Biochemist: The target is the uncharacterized protein Rv2561/Rv2562 from Mycobacterium tuberculosis.

Target sequence: MAQLLESVIDAAKGMKLAKLEGDAAFFWAPGGNTSVLVCDRPPQMRQRFRTRREQIKKDHPCDCKSCEQRDNLSIKFVAHEGEVAEQKVKRNVELAGVDVILVHRMLKNEVPVSEYLFMTDVVAQCLDESVRKLATPLTHDFEGIGETSTHYIDLATSDMPPAVPDHSFFGLLWADVKFEWHALPYLLGFKKACAGFRSLGRGATEEPAEMG

Starting minibinder: GKYIYLHLQTDHGPKTVMIEGSDDDVVEIRPNPEENAFDVYVYKPDGSIDEYKVSHRPLIIVEIN

Structural biologist: All structures and binding effects here are computed, and would need confirming by experiment.

Biochemist: Take binder tyrosine 3 to phenylalanine and aspartate 50 to glutamine. Tyr3 has no stable contact, and Asp50 grazes target Gln87. Is binding predicted to strengthen or weaken?

Structural biologist: Neither; it stays about the same, and the starting design remains our baseline. Phe3 finds no partner and Gln50 still only grazes, so both seem peripheral.

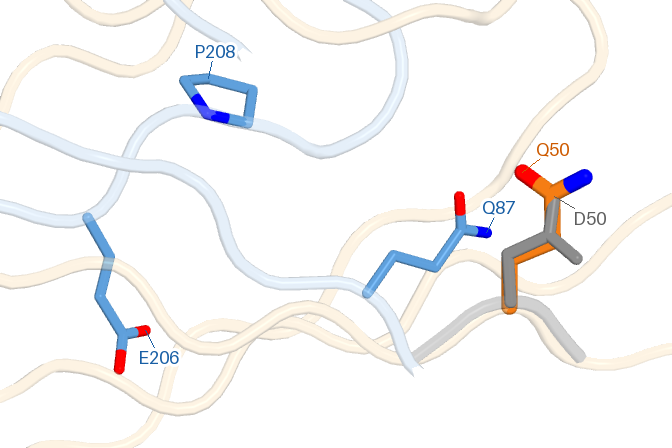
Aspartate 50 to glutamine with target Gln87, Glu206 and Pro208; the old side chain is gray, the new orange and the target blue. In every panel, a dashed line is a polar contact in that particular model; a bond that most other predictions lack is treated as absent in the text.

Biochemist: Next come tyrosine 3 to glycine, valine 27 to histidine, serine 55 to isoleucine and isoleucine 61 to serine. The first two lack stable contacts. In binder strand 5, Ser55 pairs backbones with target Val84, while Ile61 rests against target Phe26, Val78, Val103, His104 and Leu107. Would dropping this variant mean missing a better binder?

Structural biologist: No, drop it; predicted binding falls sharply, and no reliable pose emerges. Serine probably leaves that largely hydrophobic patch unfilled, though the other mutations could also damage the fold.

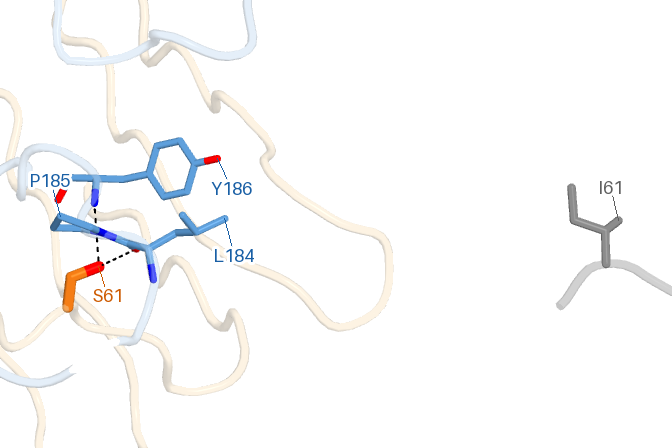
Isoleucine 61 to serine with target Leu184, Pro185 and Tyr186, the old binder overlaid on the new pose.

Biochemist: True or false: lysine 2 to arginine with isoleucine 60 to leucine would boost affinity. Lys2 has no regular partner; Ile60 touches target Met15 and pairs backbones with Phe27.

Structural biologist: False; predicted affinity stays level, so neither is kept. Arg2 hydrogen-bonds to target Ala195, and Leu60 adds target Pro42, Phe77 and Ala79, without evident benefit.

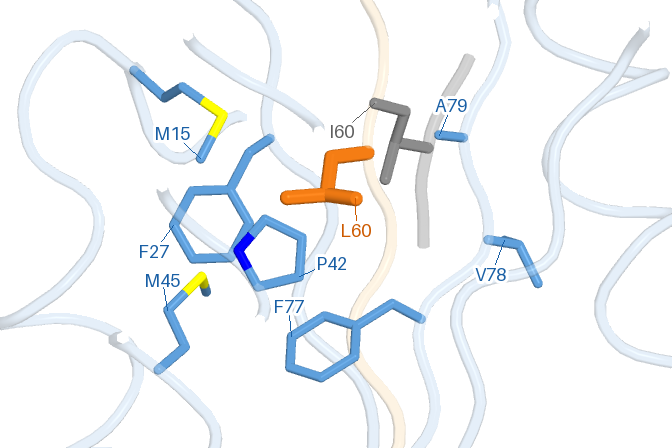
Isoleucine 60 to leucine with target Met15, Pro42, Phe77 and Ala79.

Biochemist: Would proline 58 to valine make the binder better? In strand 5, Pro58 contacts target Ala29, Thr34 and Leu37.

Structural biologist: Probably, slightly, and it becomes the baseline. Val58 keeps the backbone bond to target Ala29 and adds contact with Glu81. Valine's preference for strands may explain the gain.

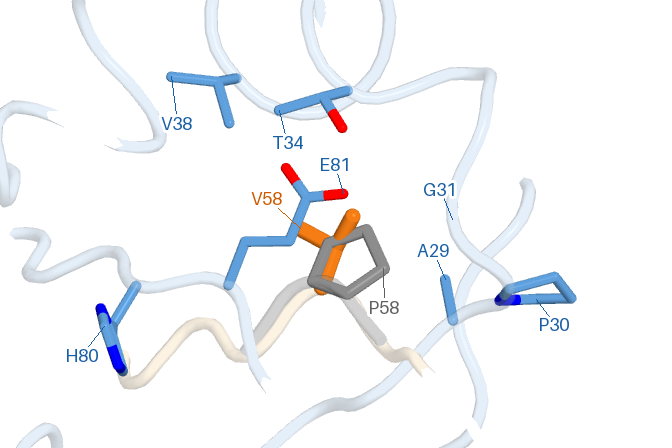
Proline 58 to valine with target Ala29, Thr34 and Glu81.

Biochemist: What's the likely effect of isoleucine 60 to leucine alone? Ile60 now touches target Met15, Leu37 and Ala79.

Structural biologist: Likely no real change, so isoleucine stays. Leucine trades target Leu37 for Phe77, suggesting that either hydrophobic shape fits.

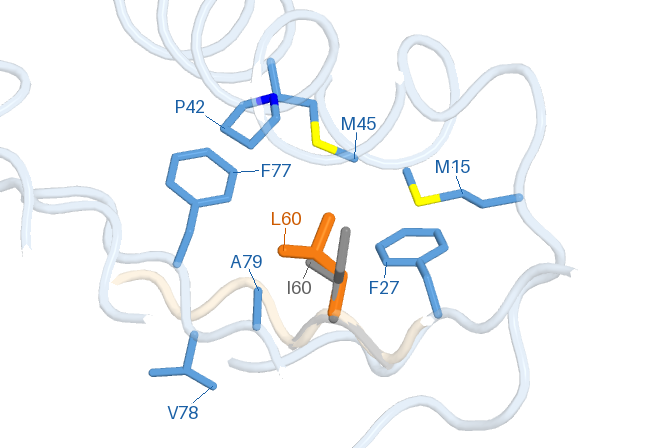
Isoleucine 60 to leucine with target Met15, Phe77 and Ala79.

Biochemist: Does histidine 12 to tyrosine with serine 55 to arginine outperform the baseline? Loop residue His12 brushes target Glu83; Ser55 offers only its backbone bond.

Structural biologist: It does, slightly, in the predictions, and both carry forward. Arg55 adds a salt bridge to target Glu86, while Tyr12 skims target Gly31, Gly32 and Glu81. The charge pairing plausibly helps, but neither mutation is isolated.

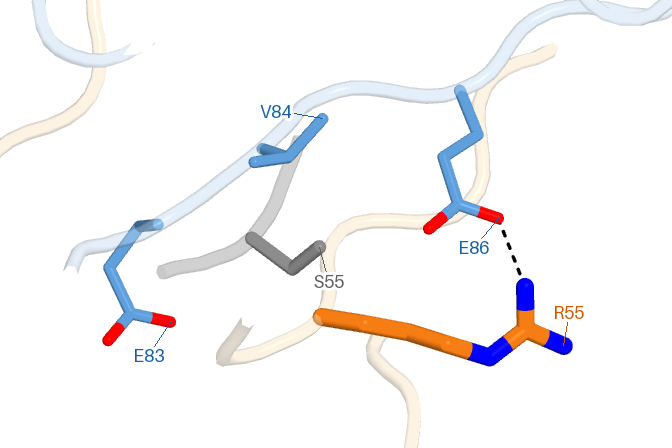
Serine 55 to arginine with target Glu83, Val84 and Glu86.

Biochemist: Do tyrosine 52 to threonine and asparagine 65 to histidine strengthen or weaken binding? Tyr52 lies against target Ala85 and Gln87; terminal Asn65 hydrogen-bonds to target Ser74 and Lys76.

Structural biologist: They're predicted to weaken it, so both go. Those partners remain, with added hydrogen bonds, but the binder shifts: its Val54 leaves target Ala85 and its Ile64 leaves target Met1. Lost packing may outweigh the new bonds.

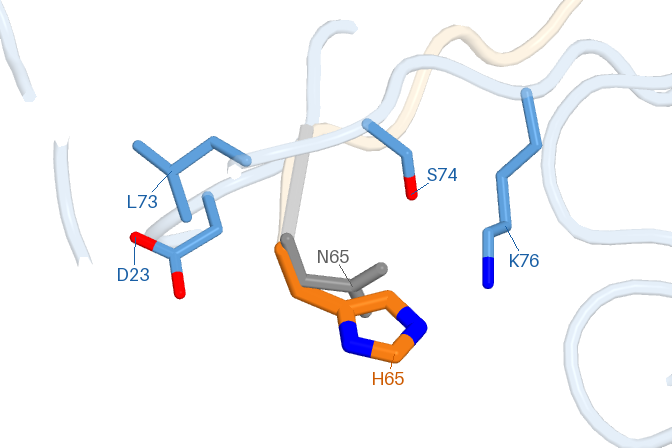
Asparagine 65 to histidine with target Ser74 and Lys76.

Biochemist: Serine 22 to aspartate and aspartate 23 to proline alter a binder loop without lasting target contacts. Would dropping them mean missing a better binder?

Structural biologist: Yes, keep them; predicted binding improves slightly, making this the baseline. Neither new residue engages the target, so their contacts don't explain it.

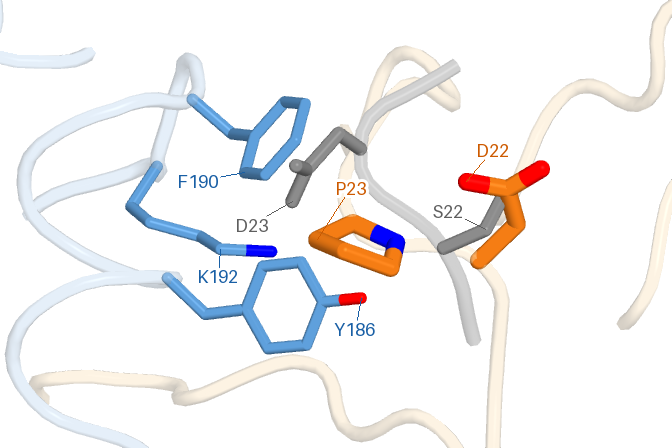
Serine 22 to aspartate and aspartate 23 to proline with target Tyr186, Phe190 and Lys192, the old binder overlaid on the new pose.

Biochemist: True or false: affinity rises with tyrosine 12 to histidine, asparagine 36 to aspartate, valine 54 to isoleucine and arginine 55 to serine. Tyr12 skims the target, Asn36 has no partner, Val54 touches target Ala85, and Arg55 bridges to target Glu86.

Structural biologist: False; predicted affinity drops, and the baseline stands. His12 grazes target Glu81, Asp36 meets target Phe179, and Ile54 keeps valine's contact. Ser55 loses the salt bridge, one plausible cause.

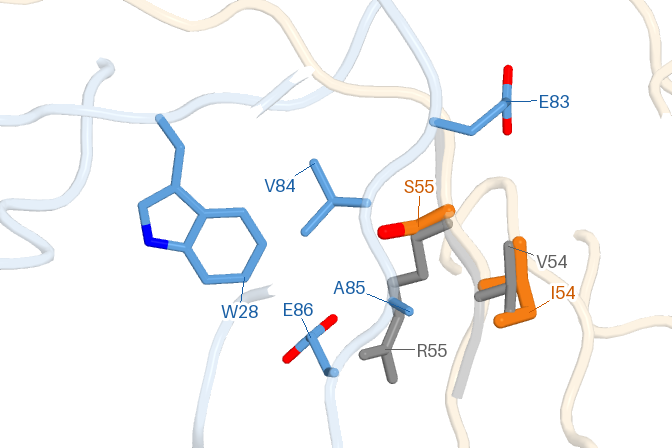
Arginine 55 to serine and valine 54 to isoleucine with target Val84, Ala85 and Glu86.

Biochemist: Would lysine 15 to serine, methionine 18 to leucine, isoleucine 60 to leucine and isoleucine 61 to leucine improve things? In strand 2, Lys15 touches target Glu83 and Met18 brushes target Gly97 and Val98. Both isoleucines occupy their hydrophobic patches.

Structural biologist: Probably not; it looks worse, and none is kept. Ser15 hydrogen-bonds to target Glu83, Leu18 pairs backbones with target Val98, and Leu60 stays packed. Leu61 loses packing against target Val78. That, or removing a positive charge beside Glu83, might contribute.

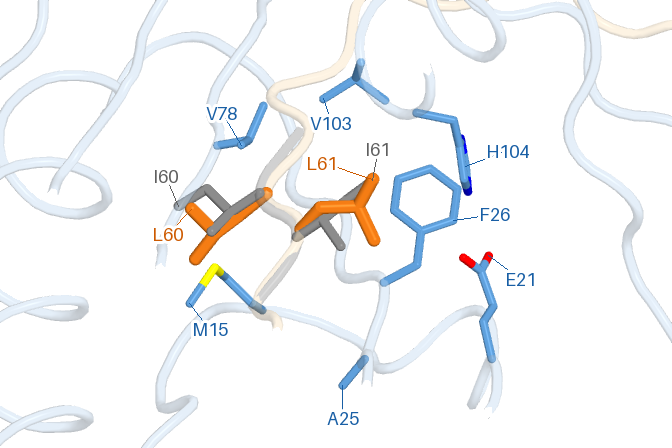
Isoleucines 60 and 61 to leucine with target Met15, Phe26, Val78 and Val103.

Biochemist: What's the likely effect of valine 17 to phenylalanine with asparagine 36 to aspartate? Val17, in strand 2, touches target Glu83; Asn36, in strand 4, has no partner.

Structural biologist: Likely a loss in binding, so the baseline holds. Phe17 spreads onto target Val84, Ala85 and Gly97, but binder His56 loses packing against target Glu83. Asp36 sits near target Glu206, which may repel it in this pose.

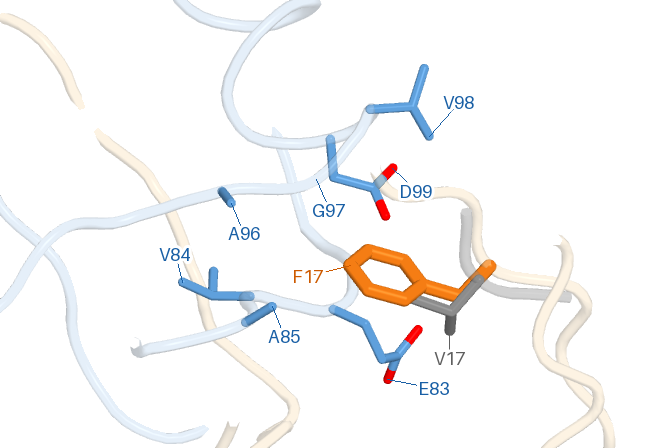
Valine 17 to phenylalanine with target Glu83, Val84, Ala85 and Gly97.

Biochemist: Is it correct that proline 23 to aspartate outperforms the baseline? Pro23 has no consistent target contact.

Structural biologist: No; predicted performance is on par, and proline stays. The aspartate's backbone bonds to target Arg198. Proline itself seems unnecessary for the earlier gain.

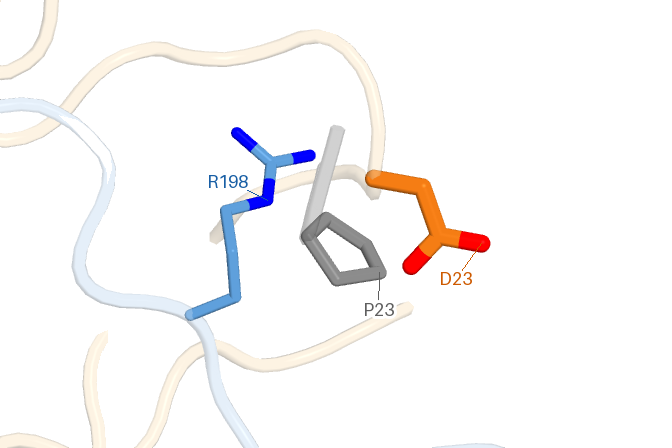
Proline 23 to aspartate with target Arg198, the old binder overlaid on the new pose.

Biochemist: Consider isoleucine 4 to valine, glutamine 9 to serine, proline 23 to aspartate and histidine 56 to arginine. Only His56 has firm contacts, including hydrogen bonds to target Glu81 and Glu83. Stronger or weaker binding?

Structural biologist: Predicted weaker, so none is kept. Arg56 forms salt bridges with both glutamates, while Val4 and Ser9 scarcely reach the target. Binder Asp23 approaches target Glu210, a possible penalty in this pose, although that mutation alone is neutral.

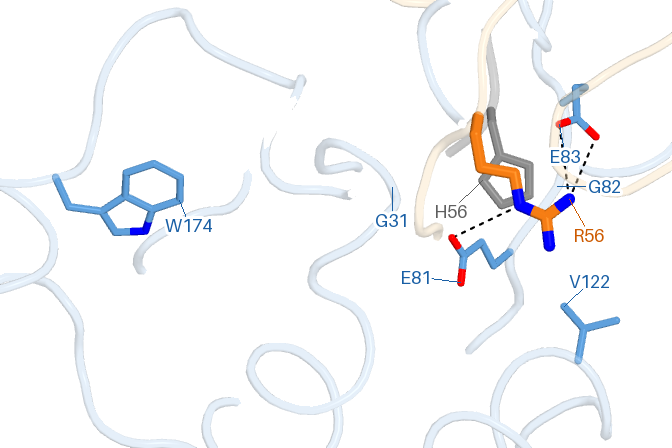
Histidine 56 to arginine with target Gly31, Glu81 and Glu83.

Biochemist: Another variant pairs phenylalanine 38 to tyrosine with histidine 56 to arginine. Phe38, in strand 4, lacks a partner; His56 holds those glutamates. Would dropping it mean missing a better binder?

Structural biologist: No, it's predicted to bind about the same, so the baseline stays. Tyr38 reaches target Glu206, and Arg56 again makes both salt bridges. Histidine's hydrogen bonds may already serve this acidic spot adequately.

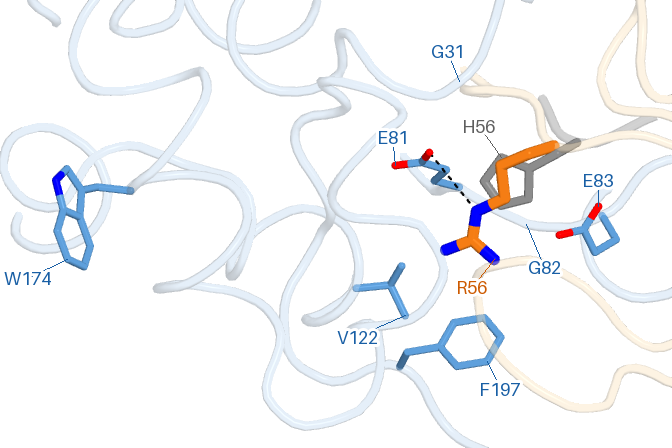
Histidine 56 to arginine with target Glu81, Glu83 and Phe197.

Biochemist: True or false: aspartate 11 to alanine, tyrosine 12 to histidine, threonine 16 to isoleucine and aspartate 50 to asparagine would boost affinity. Asp11 hydrogen-bonds to target Ser199; the others make glancing contact at most.

Structural biologist: False; computed affinity falls, and all are discarded. Ala11 loses that bond, His12 moves to target Phe179, Ile16 meets target Gly203 and Ala204, and Asn50 changes little. Rearranging the loop around position 12 might be costly.

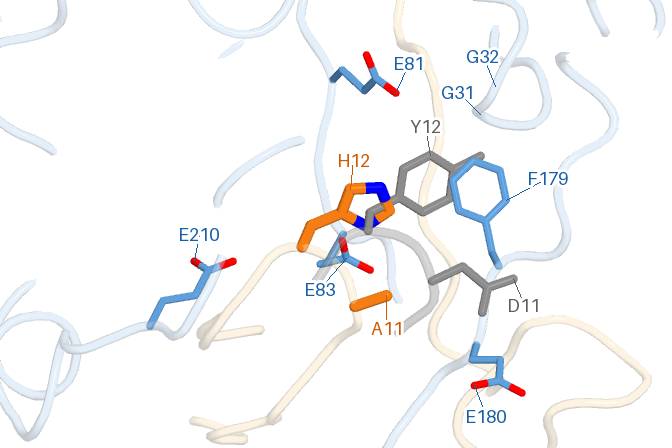
Tyrosine 12 to histidine and aspartate 11 to alanine with target Gly31, Phe179 and Glu180.

Biochemist: Would aspartate 11 to alanine, threonine 16 to isoleucine, histidine 56 to arginine and isoleucine 61 to leucine make the binder better? Thr16 lacks a partner; the others contact the target's Ser199, glutamate pair and Phe26 patch, respectively.

Structural biologist: Probably not; it looks unchanged, so the baseline stays. Ala11 meets target Phe179 and Ala183, Ile16 remains unengaged, and Arg56 bridges the glutamates. Leu61 again loses packing against target Val78, so that loss seems tolerable.

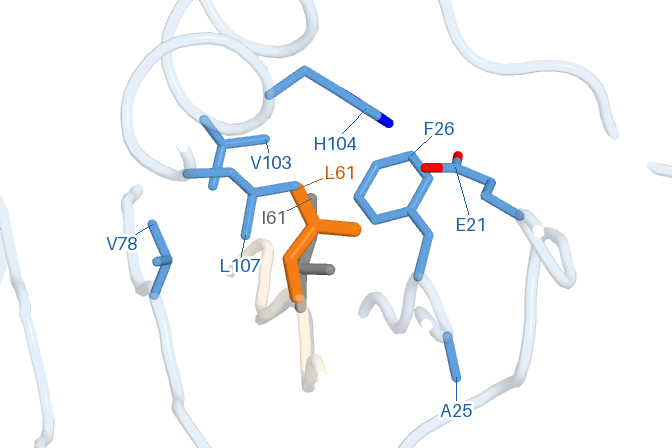
Isoleucine 61 to leucine with target Phe26, Val78, Val103 and Leu107.

Biochemist: What's the likely effect of aspartate 24 to isoleucine, at a loop position without stable contacts?

Structural biologist: Likely no real change, and aspartate stays. Isoleucine finds no partner either, presumably leaving its hydrophobic surface unused.

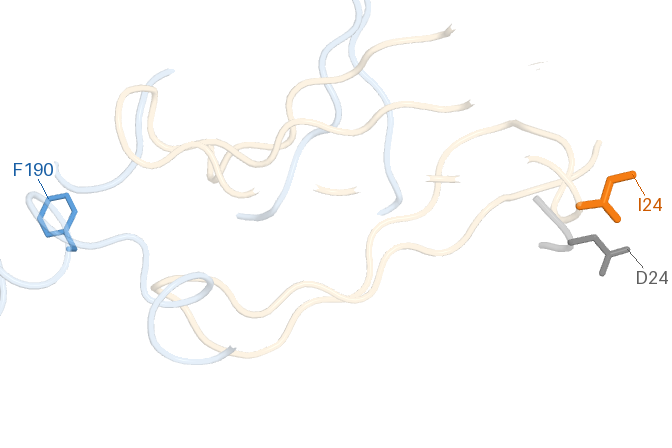
Aspartate 24 to isoleucine with target Phe190.

Biochemist: Does combining histidine 7 to leucine, valine 17 to phenylalanine, isoleucine 29 to phenylalanine and asparagine 36 to aspartate outperform the baseline? Of these strand residues, only Val17 consistently touches the target, at Glu83.

Structural biologist: It does; predicted binding improves, and this becomes the baseline. Phe17 adds target Ala85, while the other three lack stable contacts. Binder Tyr3 and Met18 now engage target Val98, and binder Ile19 meets target Gly97. Since the mutations at 17 and 36 fare worse as a pair, Leu7, Phe29 or both apparently make the difference, perhaps by repacking the binder.

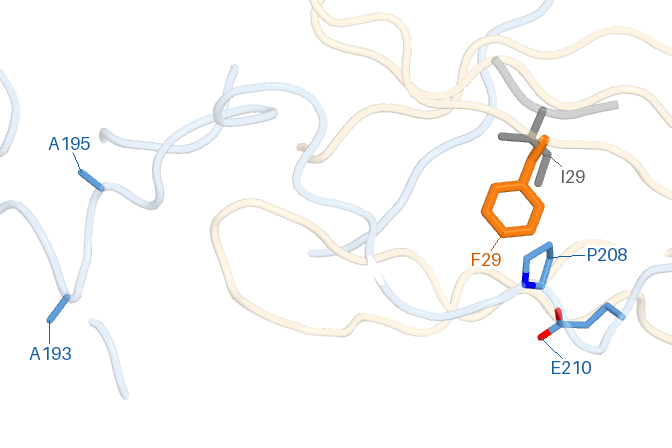
Isoleucine 29 to phenylalanine with target Ala193, Ala195, Pro208 and Glu210.

Biochemist: Do tyrosine 12 to asparagine and isoleucine 19 to leucine strengthen or weaken binding? Tyr12 now rests on target Gly31 and hydrogen-bonds to Gly32; Ile19 touches target Gly97.

Structural biologist: They're predicted to weaken it greatly, so neither is kept. Asn12 moves to target Lys192, Leu19 makes only faint contact, and binder Tyr3 leaves target Val98. The original pair may help seat the binder, though their effects aren't separated.

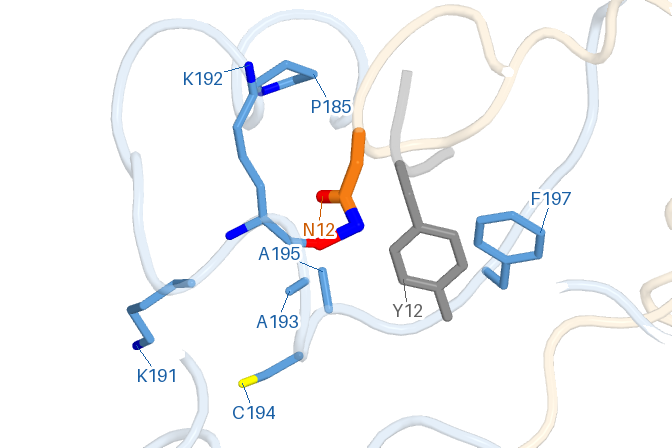
Tyrosine 12 to asparagine with target Lys191, Lys192 and Ala193.

Biochemist: Which design comes out best?

Structural biologist: The one carrying Leu7, Tyr12, Phe17, Asp22, Pro23, Phe29, Asp36, Arg55 and Val58. It's predicted to bind far better than the start, with a confidently modelled interface.

Its sequence: GKYIYLLLQTDYGPKTFMIEGDPDDVVEFRPNPEEDAFDVYVYKPDGSIDEYKVRHRVLIIVEIN

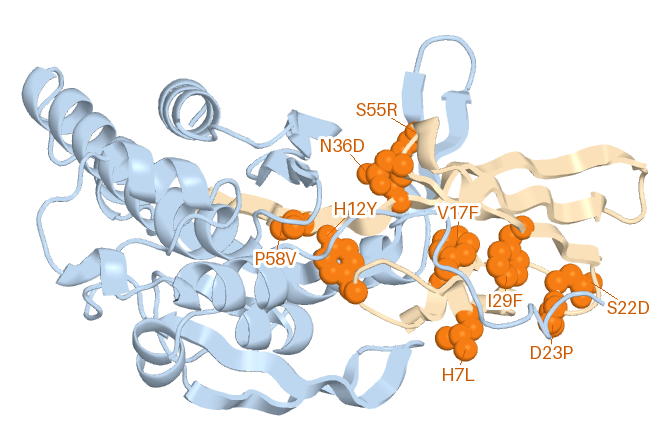
The final complex, with the target pale blue, the binder pale orange and mutated side chains as orange spheres.

Biochemist: So what does this target want from a binder?

Structural biologist: The predictions favor a long strand, binder residues 53 to 65, hydrogen-bonded to the target's backbone. Its hydrophobic Val58, Leu59, Ile60, Ile61, Val62 and Ile64 supply most of the packing. Valine slightly beats proline at 58, while leucine shows no advantage at 60 or 61. The target's Glu81, Glu83 and Glu86 suit hydrogen-bond donors or positive charges, such as binder His56 and Arg55. Binder Tyr12, Phe17, Met18 and Ile19 add flanking contacts, possibly supported by hydrophobic residues at 7 and 29.

The predictions disfavor variants that put serine at 61, remove Arg55, replace Tyr12, or change Tyr52 and Asn65 together, though all of that evidence comes from combined mutations. Extra contacts with the target's C-terminal region vary between poses and bring no dependable predicted gain.